Target, 2-oxo-4-hydroxy-4-carboxy-5-ureidoimidazoline decarboxylase from Pseudomonadota: MIINLDIPNHRFSCPRPSQMDQAEFVECFGIIFEHSSWIVSEAWHAGLTAHDDYADGLFSSFVDIVEDVGYEAKLLLLRAHPDLAGRLAQQGETTDFSISEQHSAGLDYCSQEEIREFYHLNQRYTDKFGFPFILAVQGLERVEILKIFRKRVENEMENEFDEAIRQVFKIARLRLSQIKLA

Starting design, a 73-residue minibinder: SEEEDEEEAEELYEELLEKFEAAVAAAPEELSGSEKRKELRRLFDELTAEVEDNDEAQQLFHNRVMPDINYFR

Predicted structure:
């Protein structure tokens, strides 16, 4: 797993993930991948052991599931995510994590010029790559997000596909760090 | 005390690490990425079970050893 985040390797102990039934496990963790709880369910079916009771071990089991699926399943995973401009322009619903993440980055305070640039970049990106722009925005400001967006729209298809998957993992790992069990 | 608990956990961790390294050295040489990762996770689980009652020792092993295991892809 190649995610360079300074996140504690939290121990889940009440209950331990390795001792949960499927319904309980998916209820607790199924939300960390946007509309893609099948990843969490498949990890449970593959069998959880003691190393899955720690956040880094558990997350590596989820990464294994995603890395083992084919291109089309990965593309569906990417397409399940709302784009960065989606909340600004659309009436659609997002998960609680997605809404909170966008608020923490200050995207609610964008100028009209920034909003227009986000929409132009979003249209270019989606037209070019066929999936939404995905970025873990926690800890970033609007200016940084725009710089990243401008650079990524210029990427080659295969490089951007891989980067989008890495961002899905980064988002999911950050969401996992926010899950507290009783 | 916390210092005594941390010192005890570090000693247990070092004992487990020696056993883990010895088991790695004894493992079949031709294991490839995924197979090696699975075998090392199995050994990891067996060794951490030996200190199931010492949460700090388990945390040290999970923090320091599991990343090395997970690099085998």
């Amino acid at each position: 797993m190649i995610i360079n985040l300074d996140i504690p390797n939290h121990r889940f102990s009440c209950p331990r993930p390795s001792q949960m039934d499927q319904a309980e496990f998916v209820e607790c963790f199924g939300i960390i991948f946007e509309h893609s709880s099948w990843i969490v369910s498949e990890a449970w079916h593959a069998g959880l052991t003691a190393h899955d009771d720690y956040a880094d071990g558990l997350f590596s089991s989820f990464v294994d599931i995603v890395e083992d699926v084919g291109y089309e399943a990965k593309l569906l995973l990417l397409r399940a995510h709302p784009d960065l401009a989606g909340r600004l322009a659309q009436q659609g619903e997002t998960t609680d994590f997605s809404i909170s993440e966008q608020h923490s980055a200050g995207l609610d305070y964008c100028s009209q010029e920034e909003i227009r640039e986000f929409y132009h970049l979003n249209q270019r990106y989606t037209d070019k790559f066929g999936f939404p722009f995905i970025l873990a925005v926690q800890g970033l400001e609007r200016v940084e997000i725009l710089k990243i967006f401008r650079k990524r729209v210029e990427n080659e298809m295969e490089n951007e596909f891989d980067e989008a998957i890495r961002q899905v993992f980064k988002i999911a790992r950050l969401r996992l760090s926010q899950i507290k069990l009783a | 005390s916390e210092e005594e608990d941390e010192e005890e956990a570090e000693e247990l961790y070092e004992e487990l690490l020696e056993k883990f390294e010895a088991a790695v050295a004894a493992a079949p040489e031709e294991l490839s990425g995924s197979e090696k990762r699975k075998e090392l996770r199995r050994l990891f689980d067996e060794l951490t079970a030996e200190v199931e009652d010492n949460d700090e020792a388990q945390q040290l092993f999970h923090n320091r050893v599991m990343p090395d295991i997970n690099y085998f892809r």

The site on the target comprised helical residues A50, H51, D56, G57, S60, V63, D64 and E67, and loop residues I2, N9, R11, T49 and Y54. All structures and binding outcomes here were computed from models, not measured. Below, target residues are marked as such, and all others belong to the binder. Each variant was made from, and compared with, the baseline, meaning the best design up to that point. The first baseline was the starting design, which could not be placed reliably on the target.

Should R37F+N63F+Y71L be made, the prediction ran, recognition of the target would deteriorate. The mutations put phenylalanine in place of polar residues on helices 2 and 3 and exchanged a helix 3 tyrosine for leucine. Neither design had a dependable binding mode, so contacts could not explain the result.

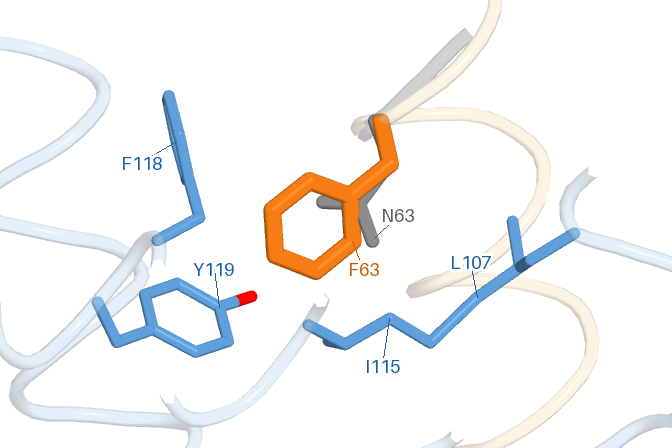
N63F near target L107, I115, F118 and Y119, with the old binder laid onto the new pose; close-ups show the old side chain in gray, the new one in orange and target residues in blue. Only one of the repeated predictions is pictured each time, with dashes for its possible hydrogen bonds; the text follows the consensus of the predictions, so the two can differ.

The change D45Y+H62F+N70E loosened the binder's predicted hold on the target. It introduced an aromatic residue on each of helices 2 and 3 and moved a negative charge from position 45 to position 70. Placement remained uncertain, and no single mutation could be blamed.

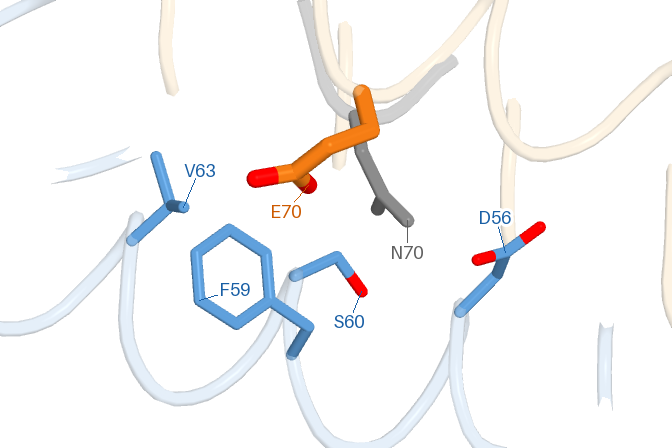
N70E near target D56, F59, S60 and V63, with the old binder laid onto the new pose.

With R37I in place, the binder underperformed the baseline in predicted binding. A long, positively charged side chain on helix 2 became a branched hydrocarbon. Without a settled pose before or after, the loss could not be traced to a contact.

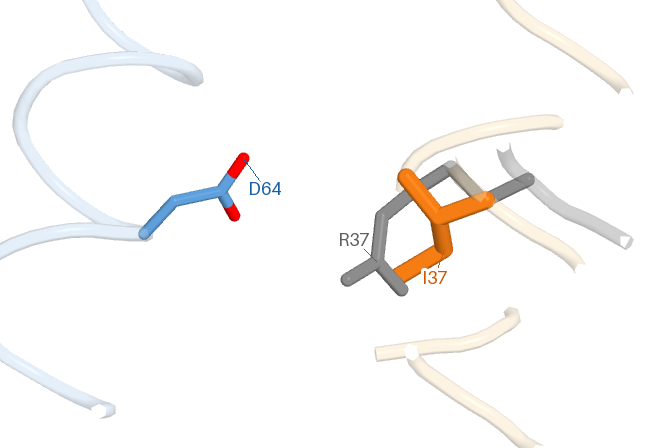
R37I beside target D64.

D45S+Q59L was a predicted loss for binding. It removed a carboxylate from helix 2 and an amide from helix 3. The binder still found no well-defined position, which left the cause open.

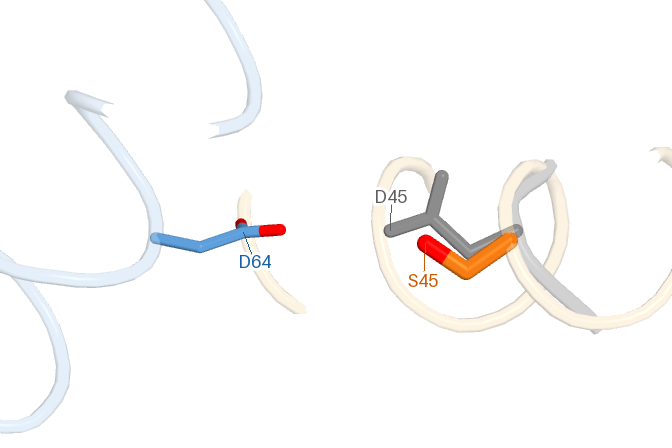
D45S near target D64, with the old binder laid onto the new pose.

E30P+D55E+V65Q was expected to strengthen the complex and became the baseline. The binder now adopted a defined pose, in which E55 on helix 3 formed a salt bridge with target R11. Glutamate reaches one methylene farther than aspartate, which may have helped that pairing. Neither P30, in a loop, nor Q65, on helix 3, contacted the target consistently, but proline can stiffen a loop and glutamine suits a helix better than valine does. Any of the three could have contributed.

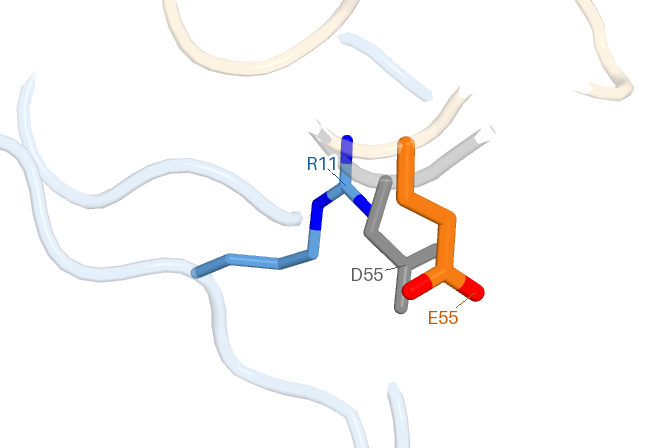
D55E beside target R11.

When Q59L was introduced into this baseline, predicted binding was weakened. Q59 on helix 3 had hydrogen-bonded to the backbone of target N9 and rested against target Y54. A leucine side chain cannot make that bond, and the variant lost its defined pose, suggesting that the interface at this stage relied on the amide.

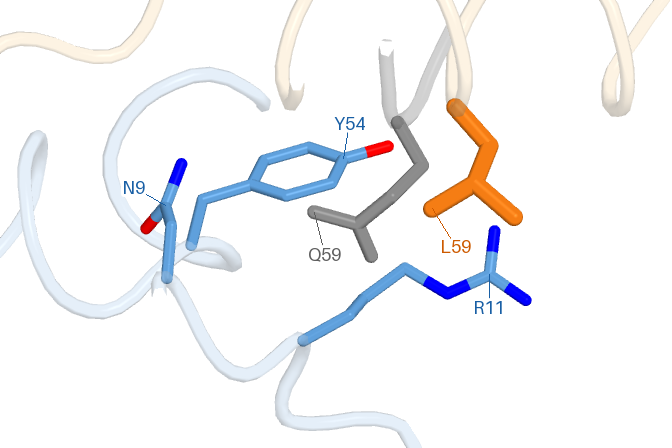
Q59L among target N9, R11 and Y54.

Were A57V made, recognition of the target was predicted to deteriorate sharply. A57 on helix 3 had no lasting target contact, yet the variant could not be docked with confidence. Interface contacts did not explain this; the branched valine may have strained the helix or crowded the binder's own packing.

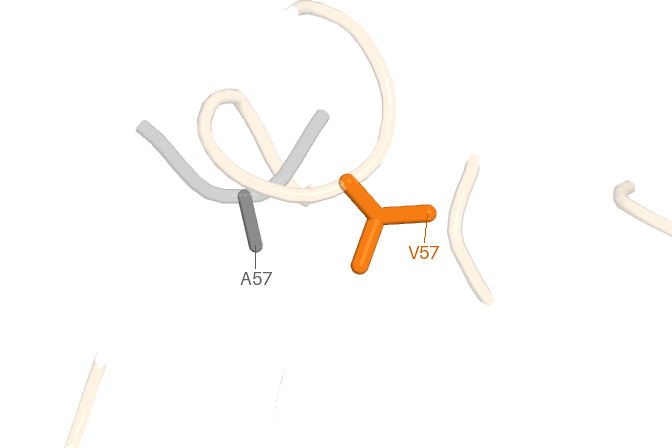
A57V, with the variant laid onto the earlier design's pose and no target residue near enough to draw.

The effect of R37Q was a much looser predicted hold on the target. R37 on helix 2 had formed a salt bridge with target D64. Glutamine is polar but shorter and uncharged, and with it the binding mode became uncertain. The charge pair had probably helped to orient the binder.

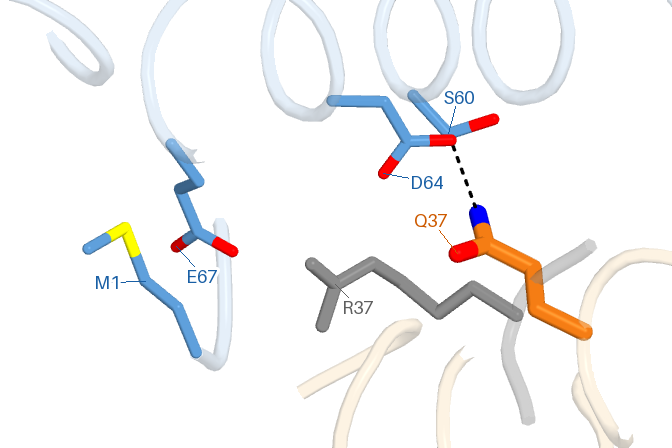
R37Q with target M1, S60, D64 and E67.

Carrying Q58M, the binder fell short of the baseline in modelled binding. Q58 on helix 3 had only grazed target R11 and Y54, but the methionine variant had no reliable placement. Such light contacts offered little explanation for the loss.

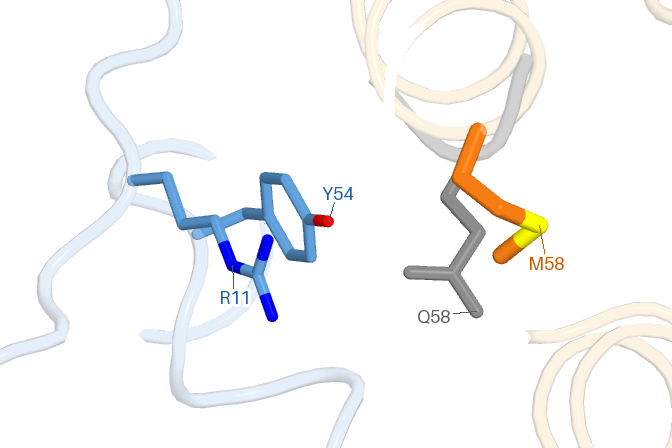
Q58M beside target R11 and Y54.

D68L was a large predicted gain for binding and was carried forward. Neither aspartate nor leucine at this helix 3 position made a persistent target contact, and the differences appeared elsewhere. Q65 gained a hydrogen bond to target H51, M66 settled against target D56, and the C-terminal R73 gained a hydrogen bond to target S60. Meanwhile F44 and H62 lost their packing against target H51, and H62 also lost a hydrogen bond to it. The benefit was presumably indirect: removing a negative charge may have eased the approach to an acidic target helix, or leucine may have steadied the end of helix 3.

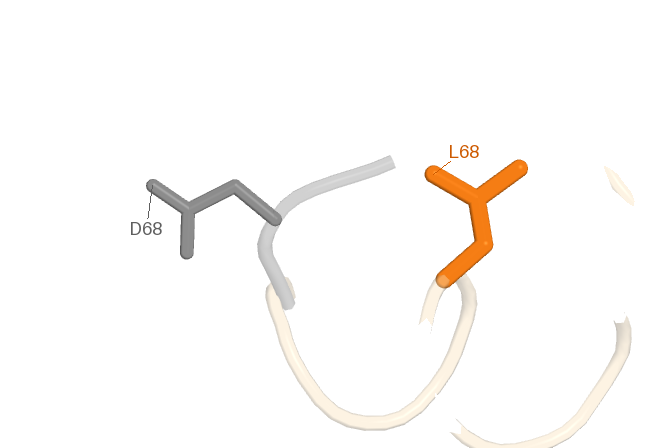
D68L, with the old binder laid onto the new pose and no target residue near enough to draw.

T48V+Q59L was expected to strengthen the complex greatly, and both mutations joined the baseline. On helix 2, T48 had made no regular target contact, whereas V48 brushed target A50. L59 kept the packing against target Y54 but gave up the hydrogen bond to the backbone of target N9. F44 now lay against target H51 and Y54, and H62 exchanged a backbone-mediated hydrogen bond with target N9 for another hydrogen bond to that residue.

Q59L alone had been unfavorable in an earlier baseline. One reading is that, with L68 and V48 present, the interface no longer depended on the glutamine and could profit from nonpolar packing around target A50 and Y54. The shares of T48V and Q59L in the gain were not separated.

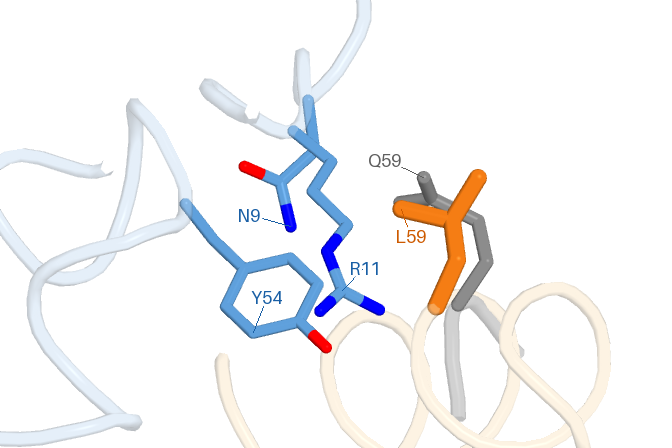
Q59L with target N9, R11 and Y54.

Introducing D45L+E55Y+Q65A into the baseline weakened predicted binding severely. D45 on helix 2 had packed against target T49 and hydrogen-bonded both to it and to the backbone of target H51. E55 had leaned on target R11, and Q65 had hydrogen-bonded to target H51. The variant had no trustworthy pose. Losing the polar groups at 45 and 65, or the charge beside target R11, could each have been responsible.

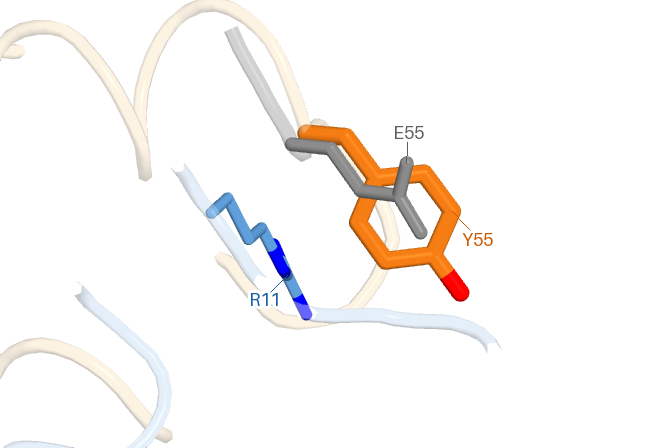
E55Y beside target R11, with the variant laid onto the earlier design's pose.

Should D45S+N63Q be made, recognition was forecast to continue about unaltered, and the baseline was retained. S45 still hydrogen-bonded to target T49 and reached the backbone of target A50 instead of that of target H51. On helix 3, Q63 packed against target N9 where N63 had made a hydrogen bond. F44 gained contact with target A50, while R37 lost a salt bridge to target E67. A small hydroxyl side chain thus seemed able to stand in for the carboxylate at 45, although opposing effects may have cancelled.

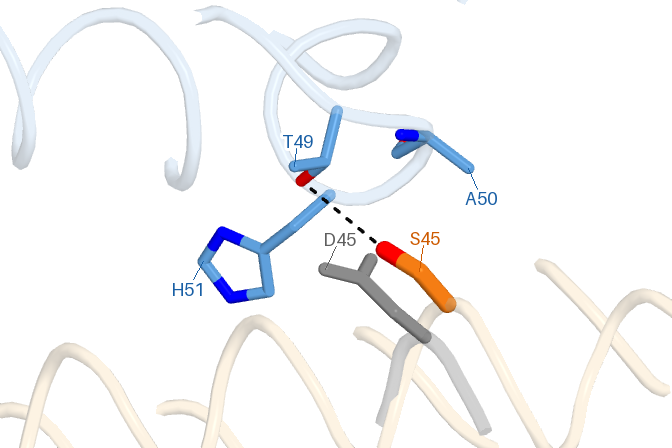
D45S with target T49, A50 and H51.

The change Q58D+L59A left the predicted hold neither appreciably tighter nor looser, and was not kept. Q58 had been in marginal contact with target R11 and Y54, and D58 skimmed only the latter. A59 scarcely reached target Y54, against which leucine had packed. Unless D58 compensated, the bulk of L59 was apparently dispensable, a further reason not to credit the earlier gain to leucine packing alone.

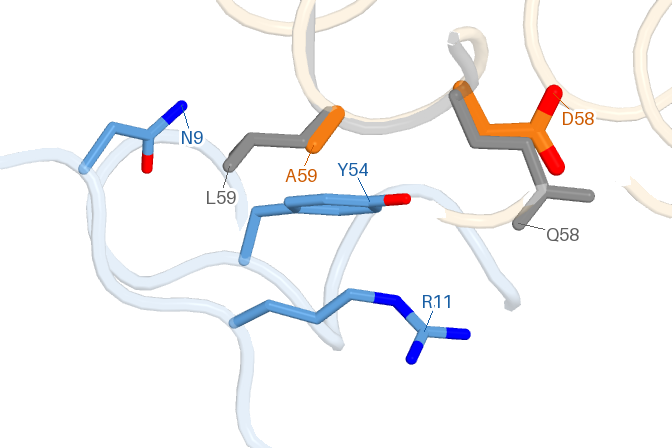
Q58D+L59A with target N9, R11 and Y54.

With H62F in place, the binder fell far below the baseline in predicted binding. H62 on helix 3 had nestled against target H51, Y54 and D56 while hydrogen-bonding to target N9 and the backbone of target H51. F62 packed against all of these residues and target G57, but made no hydrogen bonds, and E55 lost its packing against target R11. The site evidently had room for a phenyl ring, so the value of histidine probably lay in its ring nitrogens, which could satisfy polar groups that phenylalanine merely covered.

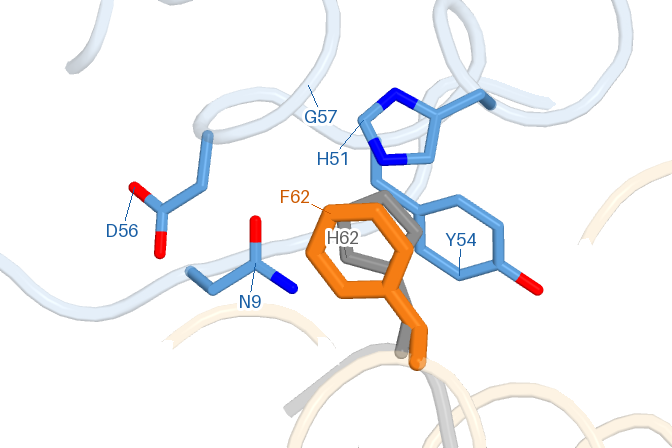
H62F among target N9, H51, Y54, D56 and G57.

R41Q+R73Y was a heavy loss for computed binding. R41 on helix 2 had rested on target H51. R73, in the terminal loop, had lain along target I2, V63 and E67, hydrogen-bonded to the side chain and backbone of target S60, and formed salt bridges with target D64 and E67. The variant could not be positioned with confidence. Tyrosine cannot reproduce arginine's flexible reach and positive charge, which made R73Y a plausible cause, but it was not tested apart from R41Q.

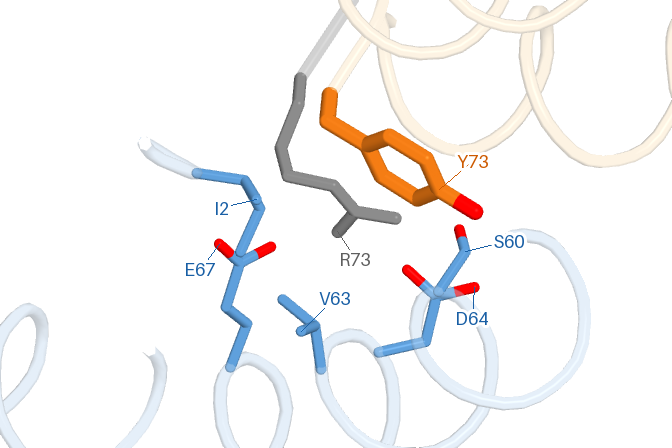
R73Y with target I2, S60, V63, D64 and E67, the variant laid onto the earlier design's pose.

R37Q+E55K was expected to weaken the complex markedly. R37 had formed salt bridges with target D64 and E67, and E55 had sat against target R11. The mutations removed a positive charge from beside the acidic pair and placed one beside the target's arginine, and the pose became ill-defined. The result agreed with that of R37Q alone, so any further harm from K55 remained conjecture.

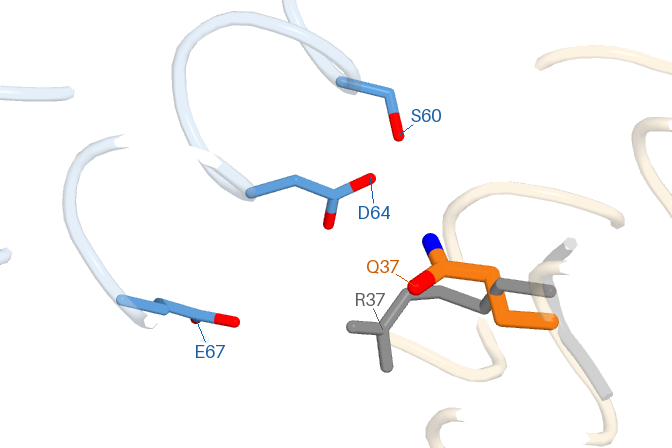
R37Q with target S60, D64 and E67, the variant laid onto the earlier design's pose.

When R37E+R73Q was introduced, modelled binding was greatly weakened. Both arginines had paired with target D64 and E67. The binder now took a different pose, in which E37 had no stable partner and Q73 only brushed target Q90 and R142. Reversing one charge and removing the other likely cost the binder its attraction to the acidic patch.

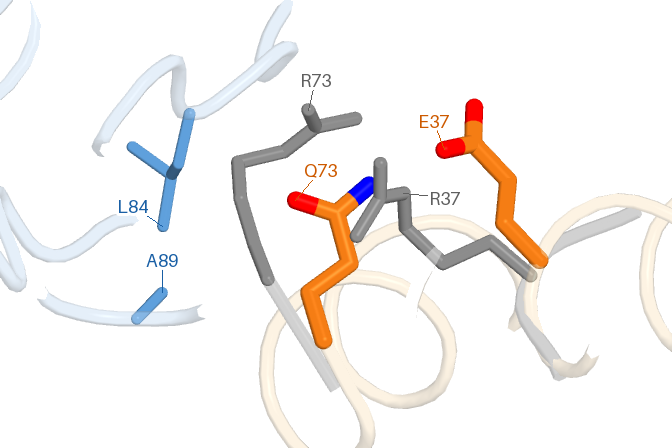
R37E+R73Q with target L84 and A89, the old binder laid onto the new pose.

The best design overall carried E30P+T48V+D55E+Q59L+V65Q+D68L. It had a confidently modelled interface and was predicted to bind far better than the starting design.

Its sequence: SEEEDEEEAEELYEELLEKFEAAVAAAPEPLSGSEKRKELRRLFDELVAEVEDNEEAQLLFHNRQMPLINYFR

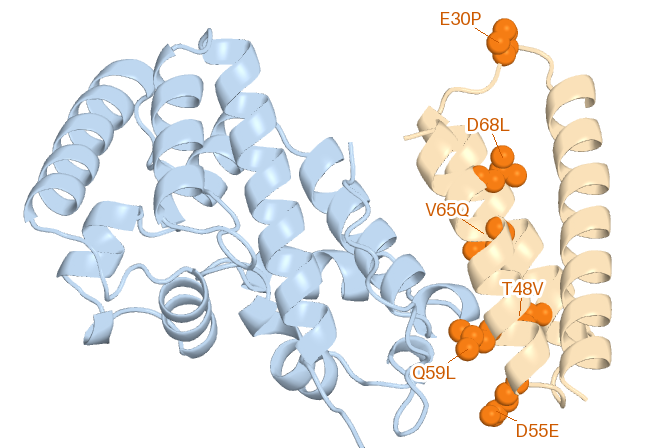
The whole final complex, with the target in pale blue, the binder in pale orange and the side chains that differ from the start as orange spheres.

The predictions favored a binder that met the acidic patch of target D64 and E67 with arginines at 37 and 73, and that placed a hydrogen-bonding ring, H62, among target N9, H51, Y54 and D56. Single mutations supported the roles of R37 and H62, whereas the case for R73 rested on its contacts and on paired mutations. Around these residues, R41, F44 and I69 packed against target H51, F44 and L59 against target Y54, and M66 against target D56. Polar side chains completed the interface: aspartate or serine at 45 for target T49, glutamate at 55 beside target R11, an amide at 63 for target N9, and glutamine at 65 for target H51. Leucine was preferred to aspartate at 68 despite having no steady partner. Position 59 depended on context, favoring glutamine over leucine early but accepting leucine, or alanine alongside D58, once V48 and L68 were present.

The predictions disfavored neutralizing or reversing the charges facing the acidic patch, putting phenylalanine at 62, and replacing the polar residues at 45, 55 and 65 together with more hydrophobic ones. They also disfavored valine at 57 and methionine at 58, even though those positions had made little or no contact with the target.